Interviewer: How does a binder grip a surface where greasy side chains lie among acidic ones? That is the problem posed by this site on a KNR4-like domain protein from Planctomycetia.

The target sequence is: MESSYYDLARRCESASIAWGQTPSPRLDSVQLEESRDLIDDPLPDLLVDLYSTFGNGGFGPQGGLLGLRGGFVGSDSQMTIVETYLEFMWDPRALEEGWDWPAELLPIAEGGCGLVYCIDLDSADAGIHLLDPNGFEAEDNLLDYIQPCHTTLYEWLLDWSQTRPPARQVSTTIGRSLFSRFLDLFRGNVG

The starting design, a 65-residue minibinder, is: MKYSKRQREFARKFNPNISDEAIEEYEELSLALYRLYKANRKSGKFTYQEYLALQRELFKSYLYP

Structure prediction before any mutation:
């Protein structure tokens, strides 16, 4: 493994703290083997290395990547990568509406409102795609609802690790204390 | 019969004791739930989020405890 994976892992660790994430415990060998038994294609080396050395999901874009077996579950589904993958293979639309989940697309993150980010396991660089199943109709081609994000797993994690948390946090460096004093002045309380 | 033998084998990795009869029951119920959602999605009282929650409860109850 090139030293870039270790550097990325350190960046991801720092970013997870900044984003207030709590990664799941590291992927162990039993969980890895169970996950490989449930997924048809080989897992990307980057995914296995990061999950084994840092955390079995719960860090990364979109509120945290899904874990493999035993790892971080999505807030919407309460499922890991492997359960989500099986759910897509077994979607009831497969029974009569032509839903045919591509086996190489591995769900990796929940985007909210039914959106799911996936890794292309056949891509040399683990390309990221986005499923938006809203509007899927009988006899549609499911592939029309899956769009490339024009990034790879490595690039996605690197870019995320360099991004500041959004302004949802109310505090800046001194914002909470200063904001409280502003409210006091507005109410006539100076103290 | 709609799920393949391979798909049934994958289900047994999650629930080793699941019978073929239980898998067929899940197929029927899962499709019925989806059809109910599809028939009622325009009313706004049965949203996609509610459908997914129910479908996932059904999925989990058959395929792993």
């Amino acid at each position: 493994m090139e030293s870039s994976y270790y550097d990325l892992a350190r960046r991801c660790e720092s970013a997870s703290i900044a984003w207030g994430q709590t990664p799941s415990p590291r992927l162990d060998s039993v969980q890895l083997e169970e996950s490989r038994d449930l997924i048809d294609d080989p897992l990307p080396d980057l995914l296995v290395d990061l999950y084994s050395t840092f955390g079995n999901g719960g860090f990364g874009p979109q509120g945290g990547l899904l874990g493999l077996r035993g790892g971080f579950v999505g807030s919407d589904s309460q499922m890991t990568i492997v359960e989500t993958y099986l759910e897509f293979m077994w979607d009831p639309r497969a029974l009569e509406e032509g839903w045919d989940w591509p086996a190489e697309l591995l769900p990796i993150a929940e985007g909210g409102c039914g959106l799911v980010y996936c890794i292309d396991l056949d891509s040399a660089d683990a390309g990221i795609h986005l499923l938006d199943p809203n509007g899927f109709e009988a006899e549609d081609n499911l592939l029309d609802y899956i769009q490339p994000c024009h990034t790879t797993l490595y690039e996605w994690l690197l870019d995320w690790s360099q991004t500041r948390p959004p302004a949802r946090q109310v505090s800046t460096t001194i914002g909470r204390s200063l904001f409280s004093r502003f409210l006091d002045l507005f109410r006539g309380n100076v103290g | 019969m709609k799920y393949s033998k391979r798909q049934r084998e994958f289900a047994r990795k999650f629930n080793p004791n699941i019978s073929d009869e239980a898998i067929e029951e899940y197929e029927e119920l899962s499709l019925a739930l989806y059809r109910l959602y599809k028939a009622n999605r325009k009313s706004g009282k049965f949203t996609y989020q509610e459908y997914l929650a129910l479908q996932r409860e059904l999925f989990k109850s058959y395929l792993y405890p």

Designer: It has to cover nonpolar surface without stranding charges away from water. Every structure and outcome here comes from computation, not measurement. Each step mutates the incumbent, the best binder so far.

Interviewer: Take Leu31→Val + Phe59→Glu. Leu31 rests against the target's Glu96, and Phe59 against its Met79, Leu86 and Glu87. Would this strengthen the grip?

Designer: No, the predicted grip is far weaker, and no reliable bound arrangement emerges. Glutamate probably suits a greasy patch beside another acid poorly, though the shorter valine may contribute. The starting design stays.

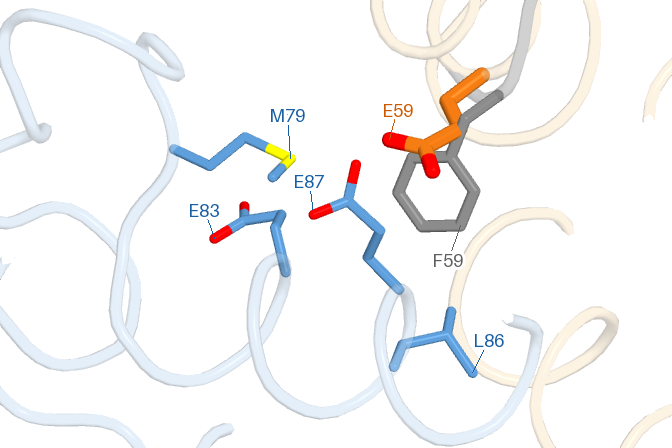
Phe59→Glu is overlaid on the earlier pose, with the old side chain gray, the new one orange, and target Met79, Glu83, Leu86 and Glu87 blue. Only one of the repeated predictions is pictured each time, with dashes for its possible hydrogen bonds; the text follows the consensus of the predictions, so the two can differ.

Interviewer: The binder's Gln7 hydrogen-bonds to the backbone of target Met89 and touches Trp90, while its Glu27 grazes target Leu95. Does Gln7→Phe + Glu27→Val disrupt association?

Designer: Yes, severely in the prediction, leaving the binder's placement uncertain. Phenylalanine cannot reproduce glutamine's side-chain hydrogen bond and might crowd the tryptophan, but either mutation could be responsible.

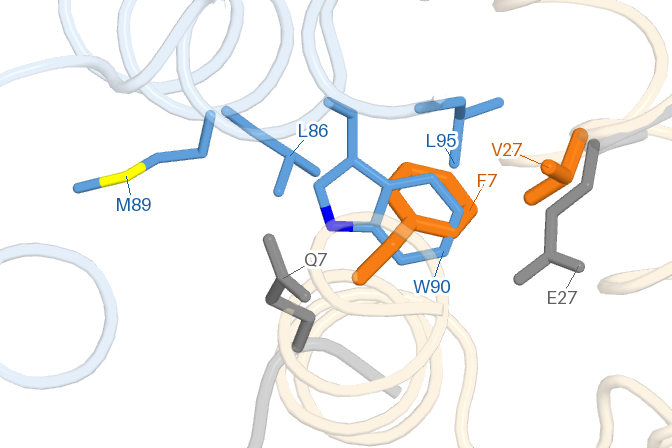
Gln7→Phe + Glu27→Val is overlaid on the earlier pose beside target Leu86, Met89, Trp90 and Leu95.

Interviewer: Binder Phe14 nestles among the target's Leu38, Val82, Glu83 and Leu86. Binder Arg56 touches target Ser77 and forms a salt bridge with Glu87. Would Phe14→Thr + Arg56→Tyr make a stronger or weaker candidate?

Designer: Weaker, the prediction suggests. The binder shifts, Thr14 only brushes target Leu38, and Tyr56 meets target Glu83. Threonine is probably too small to fill the space the ring leaves.

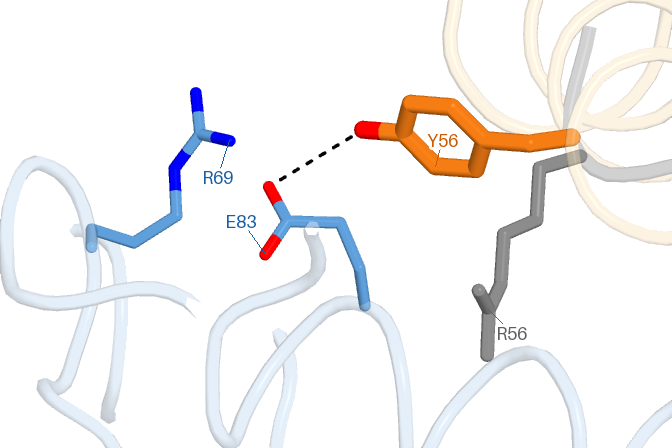
Arg56→Tyr appears near target Arg69 and Glu83, with the old binder overlaid on the new pose.

Interviewer: Arg6→Lys + Arg56→Thr replaces the arginines that pair with target Asp40 and Glu87, respectively. Would it tighten the grip?

Designer: No, predicted binding stays roughly where it was, and the incumbent stands. Lys6 finds no lasting partner, while Thr56 touches target Ser77 and Met79 and hydrogen-bonds to Glu87. Neither salt bridge appears indispensable.

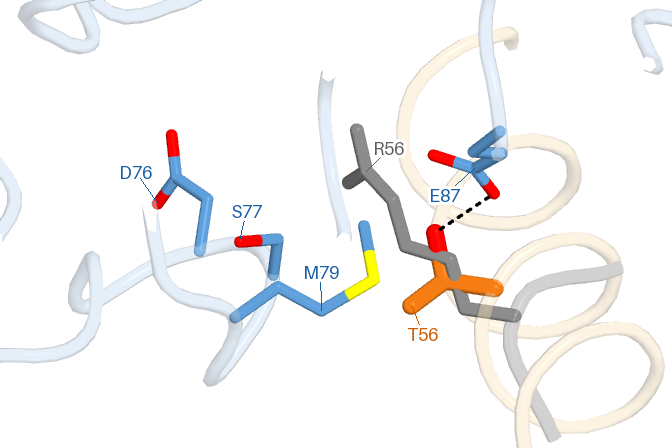
Arg56→Thr is shown with target Asp76, Ser77, Met79 and Glu87.

Interviewer: Glu27→Leu + Arg56→Tyr alters the light contact with target Leu95 and the bridge to target Glu87. Does it disrupt association?

Designer: Yes, modelled association suffers greatly, with no dependable pose to explain why. Both hydrophobic replacements of binder Glu27 accompany large losses, though neither occurs alone.

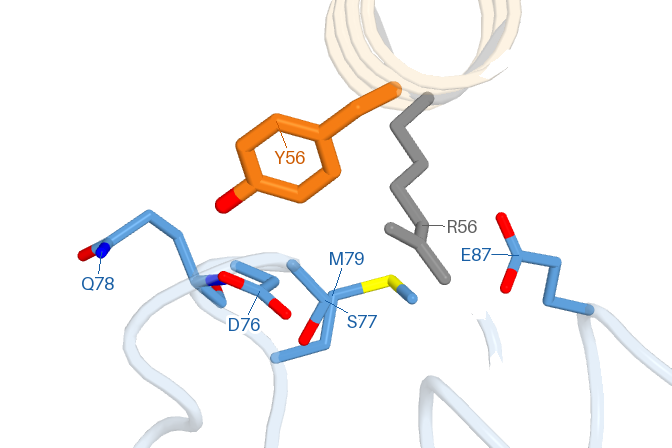
Arg56→Tyr is overlaid on the earlier pose near target Ser77, Met79 and Glu87.

Interviewer: Binder Arg41 just reaches target Glu137, and binder Phe59, in the third helix, covers target Met79, Leu86 and Glu87. Is Arg41→His + Phe59→Asp a stronger or weaker candidate?

Designer: Much weaker, by prediction, and without a trustworthy pose. Like glutamate, aspartate would remove the aromatic cover and bring negative charge near target Glu87. That seems the likelier cause, although the histidine cannot be cleared.

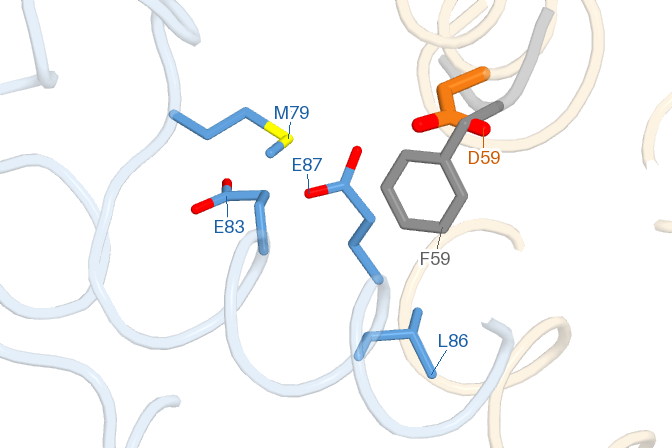
Phe59→Asp is overlaid on the earlier pose beside target Met79, Glu83, Leu86 and Glu87.

Interviewer: Binder Tyr48 lies against target Pro133, and binder Arg56 still meets target Ser77 and Glu87. Would Tyr48→Ile + Arg56→Tyr strengthen the grip?

Designer: No, it sharply weakens the computed grip, and no convincing pose appears. Aromatic rings often stack well on proline, which branched isoleucine may fail to imitate, but the two mutations cannot be separated.

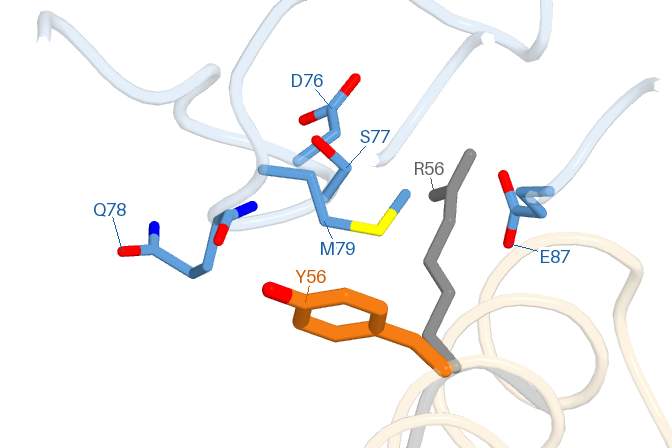
Arg56→Tyr is overlaid on the earlier pose with target Asp76, Ser77, Gln78, Met79 and Glu87.

Interviewer: Glu50→Asp + Tyr62→Phe changes two third-helix residues with no persistent target contact. Does it disrupt association?

Designer: No, predicted association improves, and both mutations enter the incumbent. Asp50 forms a salt bridge with target Arg181, and Phe62 settles against target Trp90. Binder Phe14, Glu27 and Gln49 gain packing against target Arg69, Leu95 and Cys113, respectively, while binder Arg56 lets go of Glu87. Shedding a hydroxyl may help the ring at 62 sit in nonpolar surroundings, though either mutation could supply the gain.

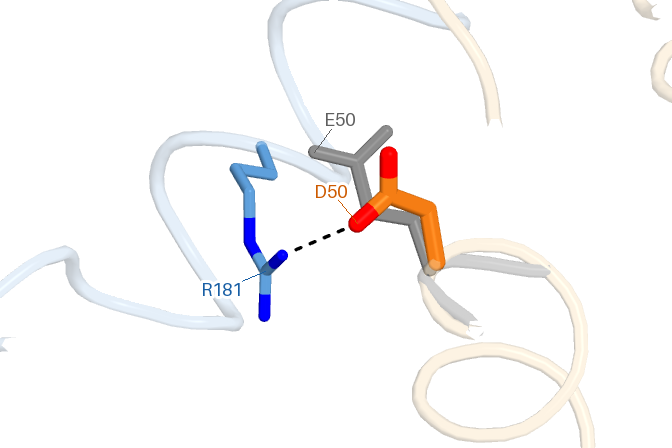
Glu50→Asp appears beside target Arg181, with the old binder overlaid on the new pose.

Interviewer: In this incumbent, loop residue Phe46 touches target Leu185, and Arg56 touches target Ser77. Would Phe46→Trp + Arg56→Tyr be stronger or weaker?

Designer: Stronger, the prediction suggests, so both carry forward. Trp46 has no stable target contact, but Tyr56 spreads across target Ser77, Met79 and Glu87, and binder Gln55 gains a hydrogen bond to that glutamate. The broader packing plausibly helps. Yet the same tyrosine appears in three earlier losses, so its value may depend on the surrounding sequence.

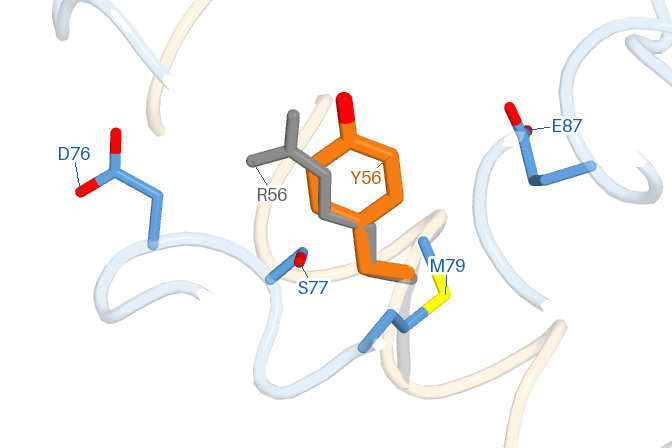
Arg56→Tyr is shown with target Asp76, Ser77, Met79 and Glu87.

Interviewer: Binder Tyr3 leans on target Trp90 and hydrogen-bonds to its backbone. Binder Phe14 sits among target Leu38, Arg69, Val82, Glu83 and Leu86, its own backbone bonding to Arg69. Would Tyr3→Phe + Phe14→Tyr strengthen the grip?

Designer: No, the modelled grip weakens. Phe3 touches target Trp90 and Leu95 but loses the hydrogen bond. Tyr14 keeps its neighbours and bonds to target Glu83, giving up the backbone link to Arg69. Binder Phe62 also leaves Trp90. The new contacts apparently do not repay these losses.

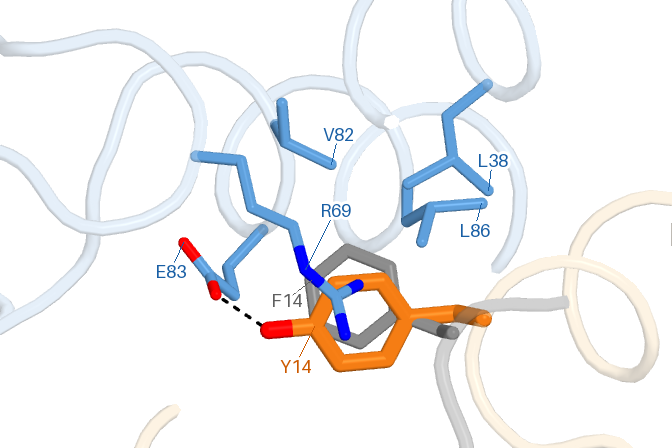
Phe14→Tyr is shown among target Leu38, Arg69, Val82, Glu83 and Leu86.

Interviewer: Phe14→Tyr + Asn15→Phe changes that same well-surrounded ring and the adjoining loop residue, which has no regular target partner. Does it disrupt association?

Designer: Yes, computed association declines. Tyr14 hydrogen-bonds to target Arg69 in place of the backbone link, and Phe15 reaches target Leu86. However, binder Leu63 loses Leu86 and binder Phe10 loses target Leu38, so the added bulk may merely trade away existing packing.

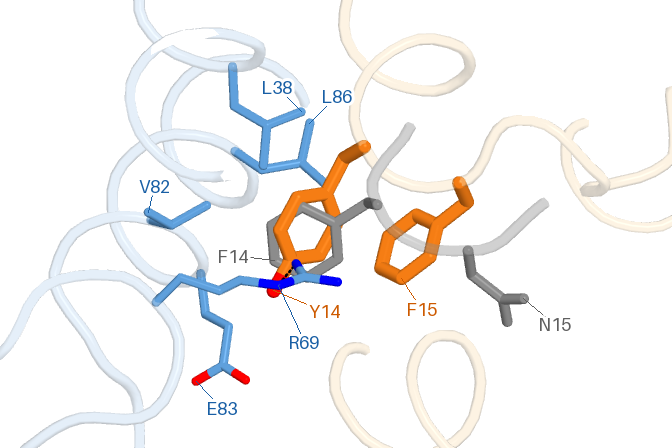
Phe14→Tyr + Asn15→Phe is shown with target Leu38, Arg69, Val82, Glu83 and Leu86.

Interviewer: Tyr3→Phe + Tyr56→Arg replaces the tyrosine bonded to target Trp90 and the one covering target Ser77, Met79 and Glu87. Stronger or weaker?

Designer: Weaker, as modelled. Arg56 keeps those neighbours and restores the salt bridge to target Glu87. Phe3 touches target Trp90, Asp91 and Leu95, again without the hydrogen bond. That missing bond may matter, so this does not establish that tyrosine beats arginine at 56.

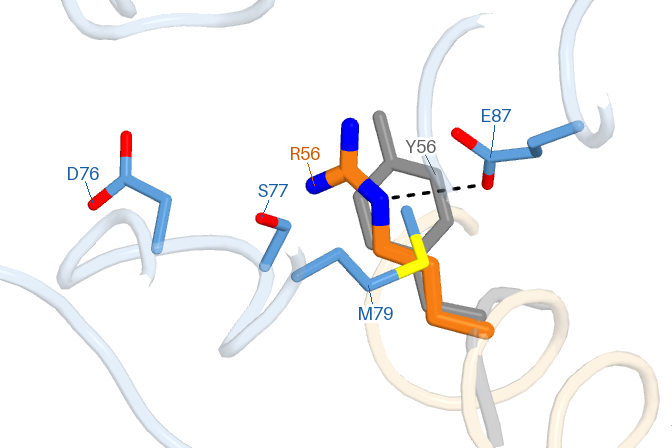
Tyr56→Arg appears near target Asp76, Ser77, Met79 and Glu87, with the old binder overlaid on the new pose.

Interviewer: Tyr3→Phe + Asn15→Phe removes the hydroxyl at target Trp90 and replaces the unengaged asparagine. Would that improve the grip?

Designer: No, the expected grip is weaker. Phe3 meets target Trp90, Asp91 and Leu95, and Phe15 meets target Leu86 and Trp90. But the hydrogen bond from position 3 disappears, and binder Gln7 and Phe62 lose their packing against the tryptophan. Another ring there seems to displace useful contacts.

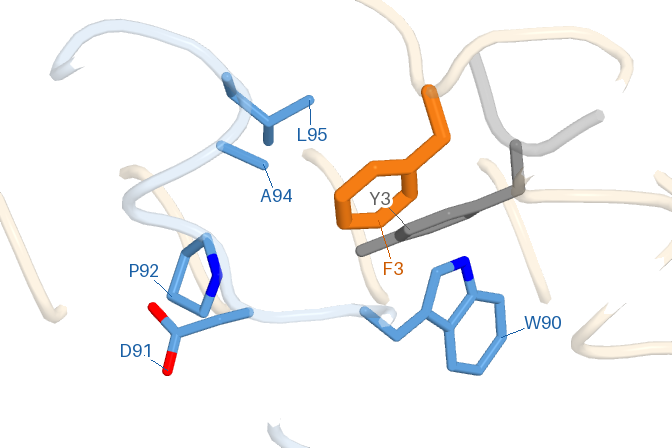
Tyr3→Phe is shown with target Trp90, Asp91, Pro92, Ala94 and Leu95.

Interviewer: Binder Lys5, in the first helix, makes no sustained target contact, while Phe14 occupies the patch around target Leu38 and Val82. Does Lys5→Pro + Phe14→Tyr disrupt association?

Designer: Yes, and the predicted loss is large. Pro5 remains unengaged, Tyr14 bonds to target Glu83, and binder Phe10 and Leu63 lose target Leu38 and Leu86. These contacts hardly explain so large a drop. Proline, lacking a backbone amide hydrogen, may disturb the helix.

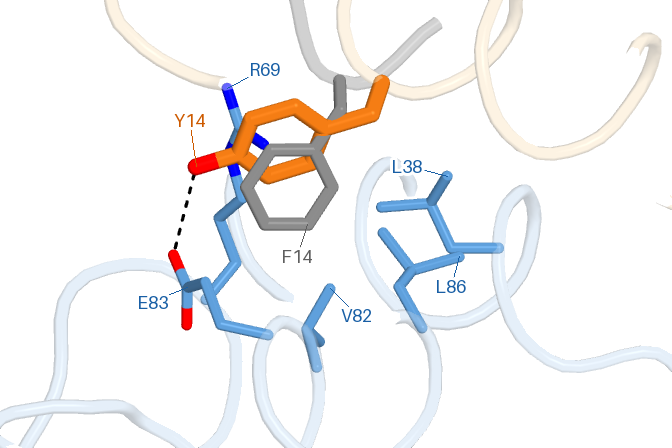
Phe14→Tyr appears beside target Leu38, Arg69, Val82, Glu83 and Leu86.

Interviewer: Neither Asn15 in the binder's loop nor Glu24 in its second helix holds on to the target. Would Asn15→Phe + Glu24→Asp be a stronger or weaker candidate?

Designer: Weaker, according to the prediction. Phe15 only skims target Leu86, and Asp24 gains no partner. Binder Leu63 loses Leu86, and the backbone bond from binder position 14 to target Arg69 disappears, as in every Phe15 variant. The loop may prefer asparagine, though aspartate is also a poorer helix former than glutamate.

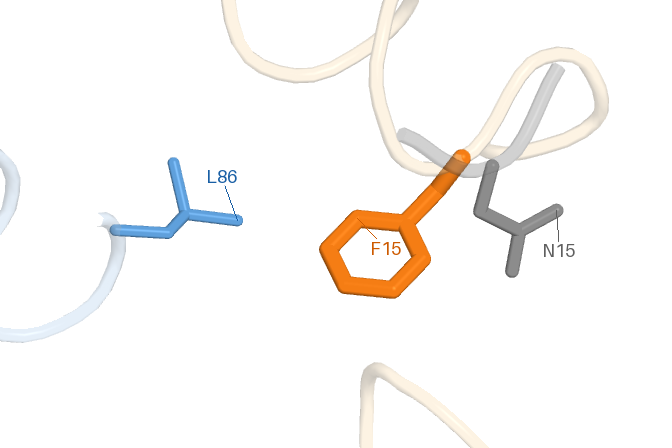
Asn15→Phe appears near target Leu86, with the old binder overlaid on the new pose.

Interviewer: Which design comes out best overall?

Designer: The one carrying Phe46→Trp + Glu50→Asp + Arg56→Tyr + Tyr62→Phe. Its predicted binding is far better than the starting design's, and its interface is modelled with confidence.

Its sequence is: MKYSKRQREFARKFNPNISDEAIEEYEELSLALYRLYKANRKSGKWTYQDYLALQYELFKSFLYP

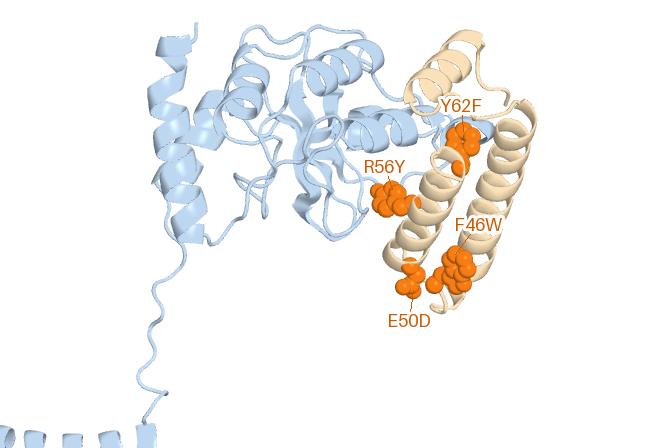
The whole final complex shows the target in pale blue, the binder in pale orange, and side chains that differ from the start as orange spheres.

Interviewer: What does this target want from a binder?

Designer: The predictions favor enclosing target Trp90, here with binder Tyr3, Gln7, Ala11, Ile23, Tyr26 and Phe62, the first two also hydrogen-bonding to the target's backbone. They favor phenylalanines at binder positions 14 and 59, with Leu63, over the nonpolar surface around target Leu86. Binder Tyr56 can extend that cover, and Tyr48 rests on target Pro133.

Around this core, binder Arg35, Lys38 and Arg41 supply positive partners for target Glu96, Glu97 and Glu137. Binder Trp46 and Asp50 have no steady contacts in the final interface, so their contribution is unclear.

Because the mutations come in pairs, individual preferences remain inferences. Still, the predictions argue against acids at binder position 59, threonine or tyrosine at 14, phenylalanine at 3, 7 or 15, greasy replacements at 27, isoleucine at 48 and proline at 5. They favor adding nonpolar contact where the existing packing and backbone hydrogen bonds can survive it.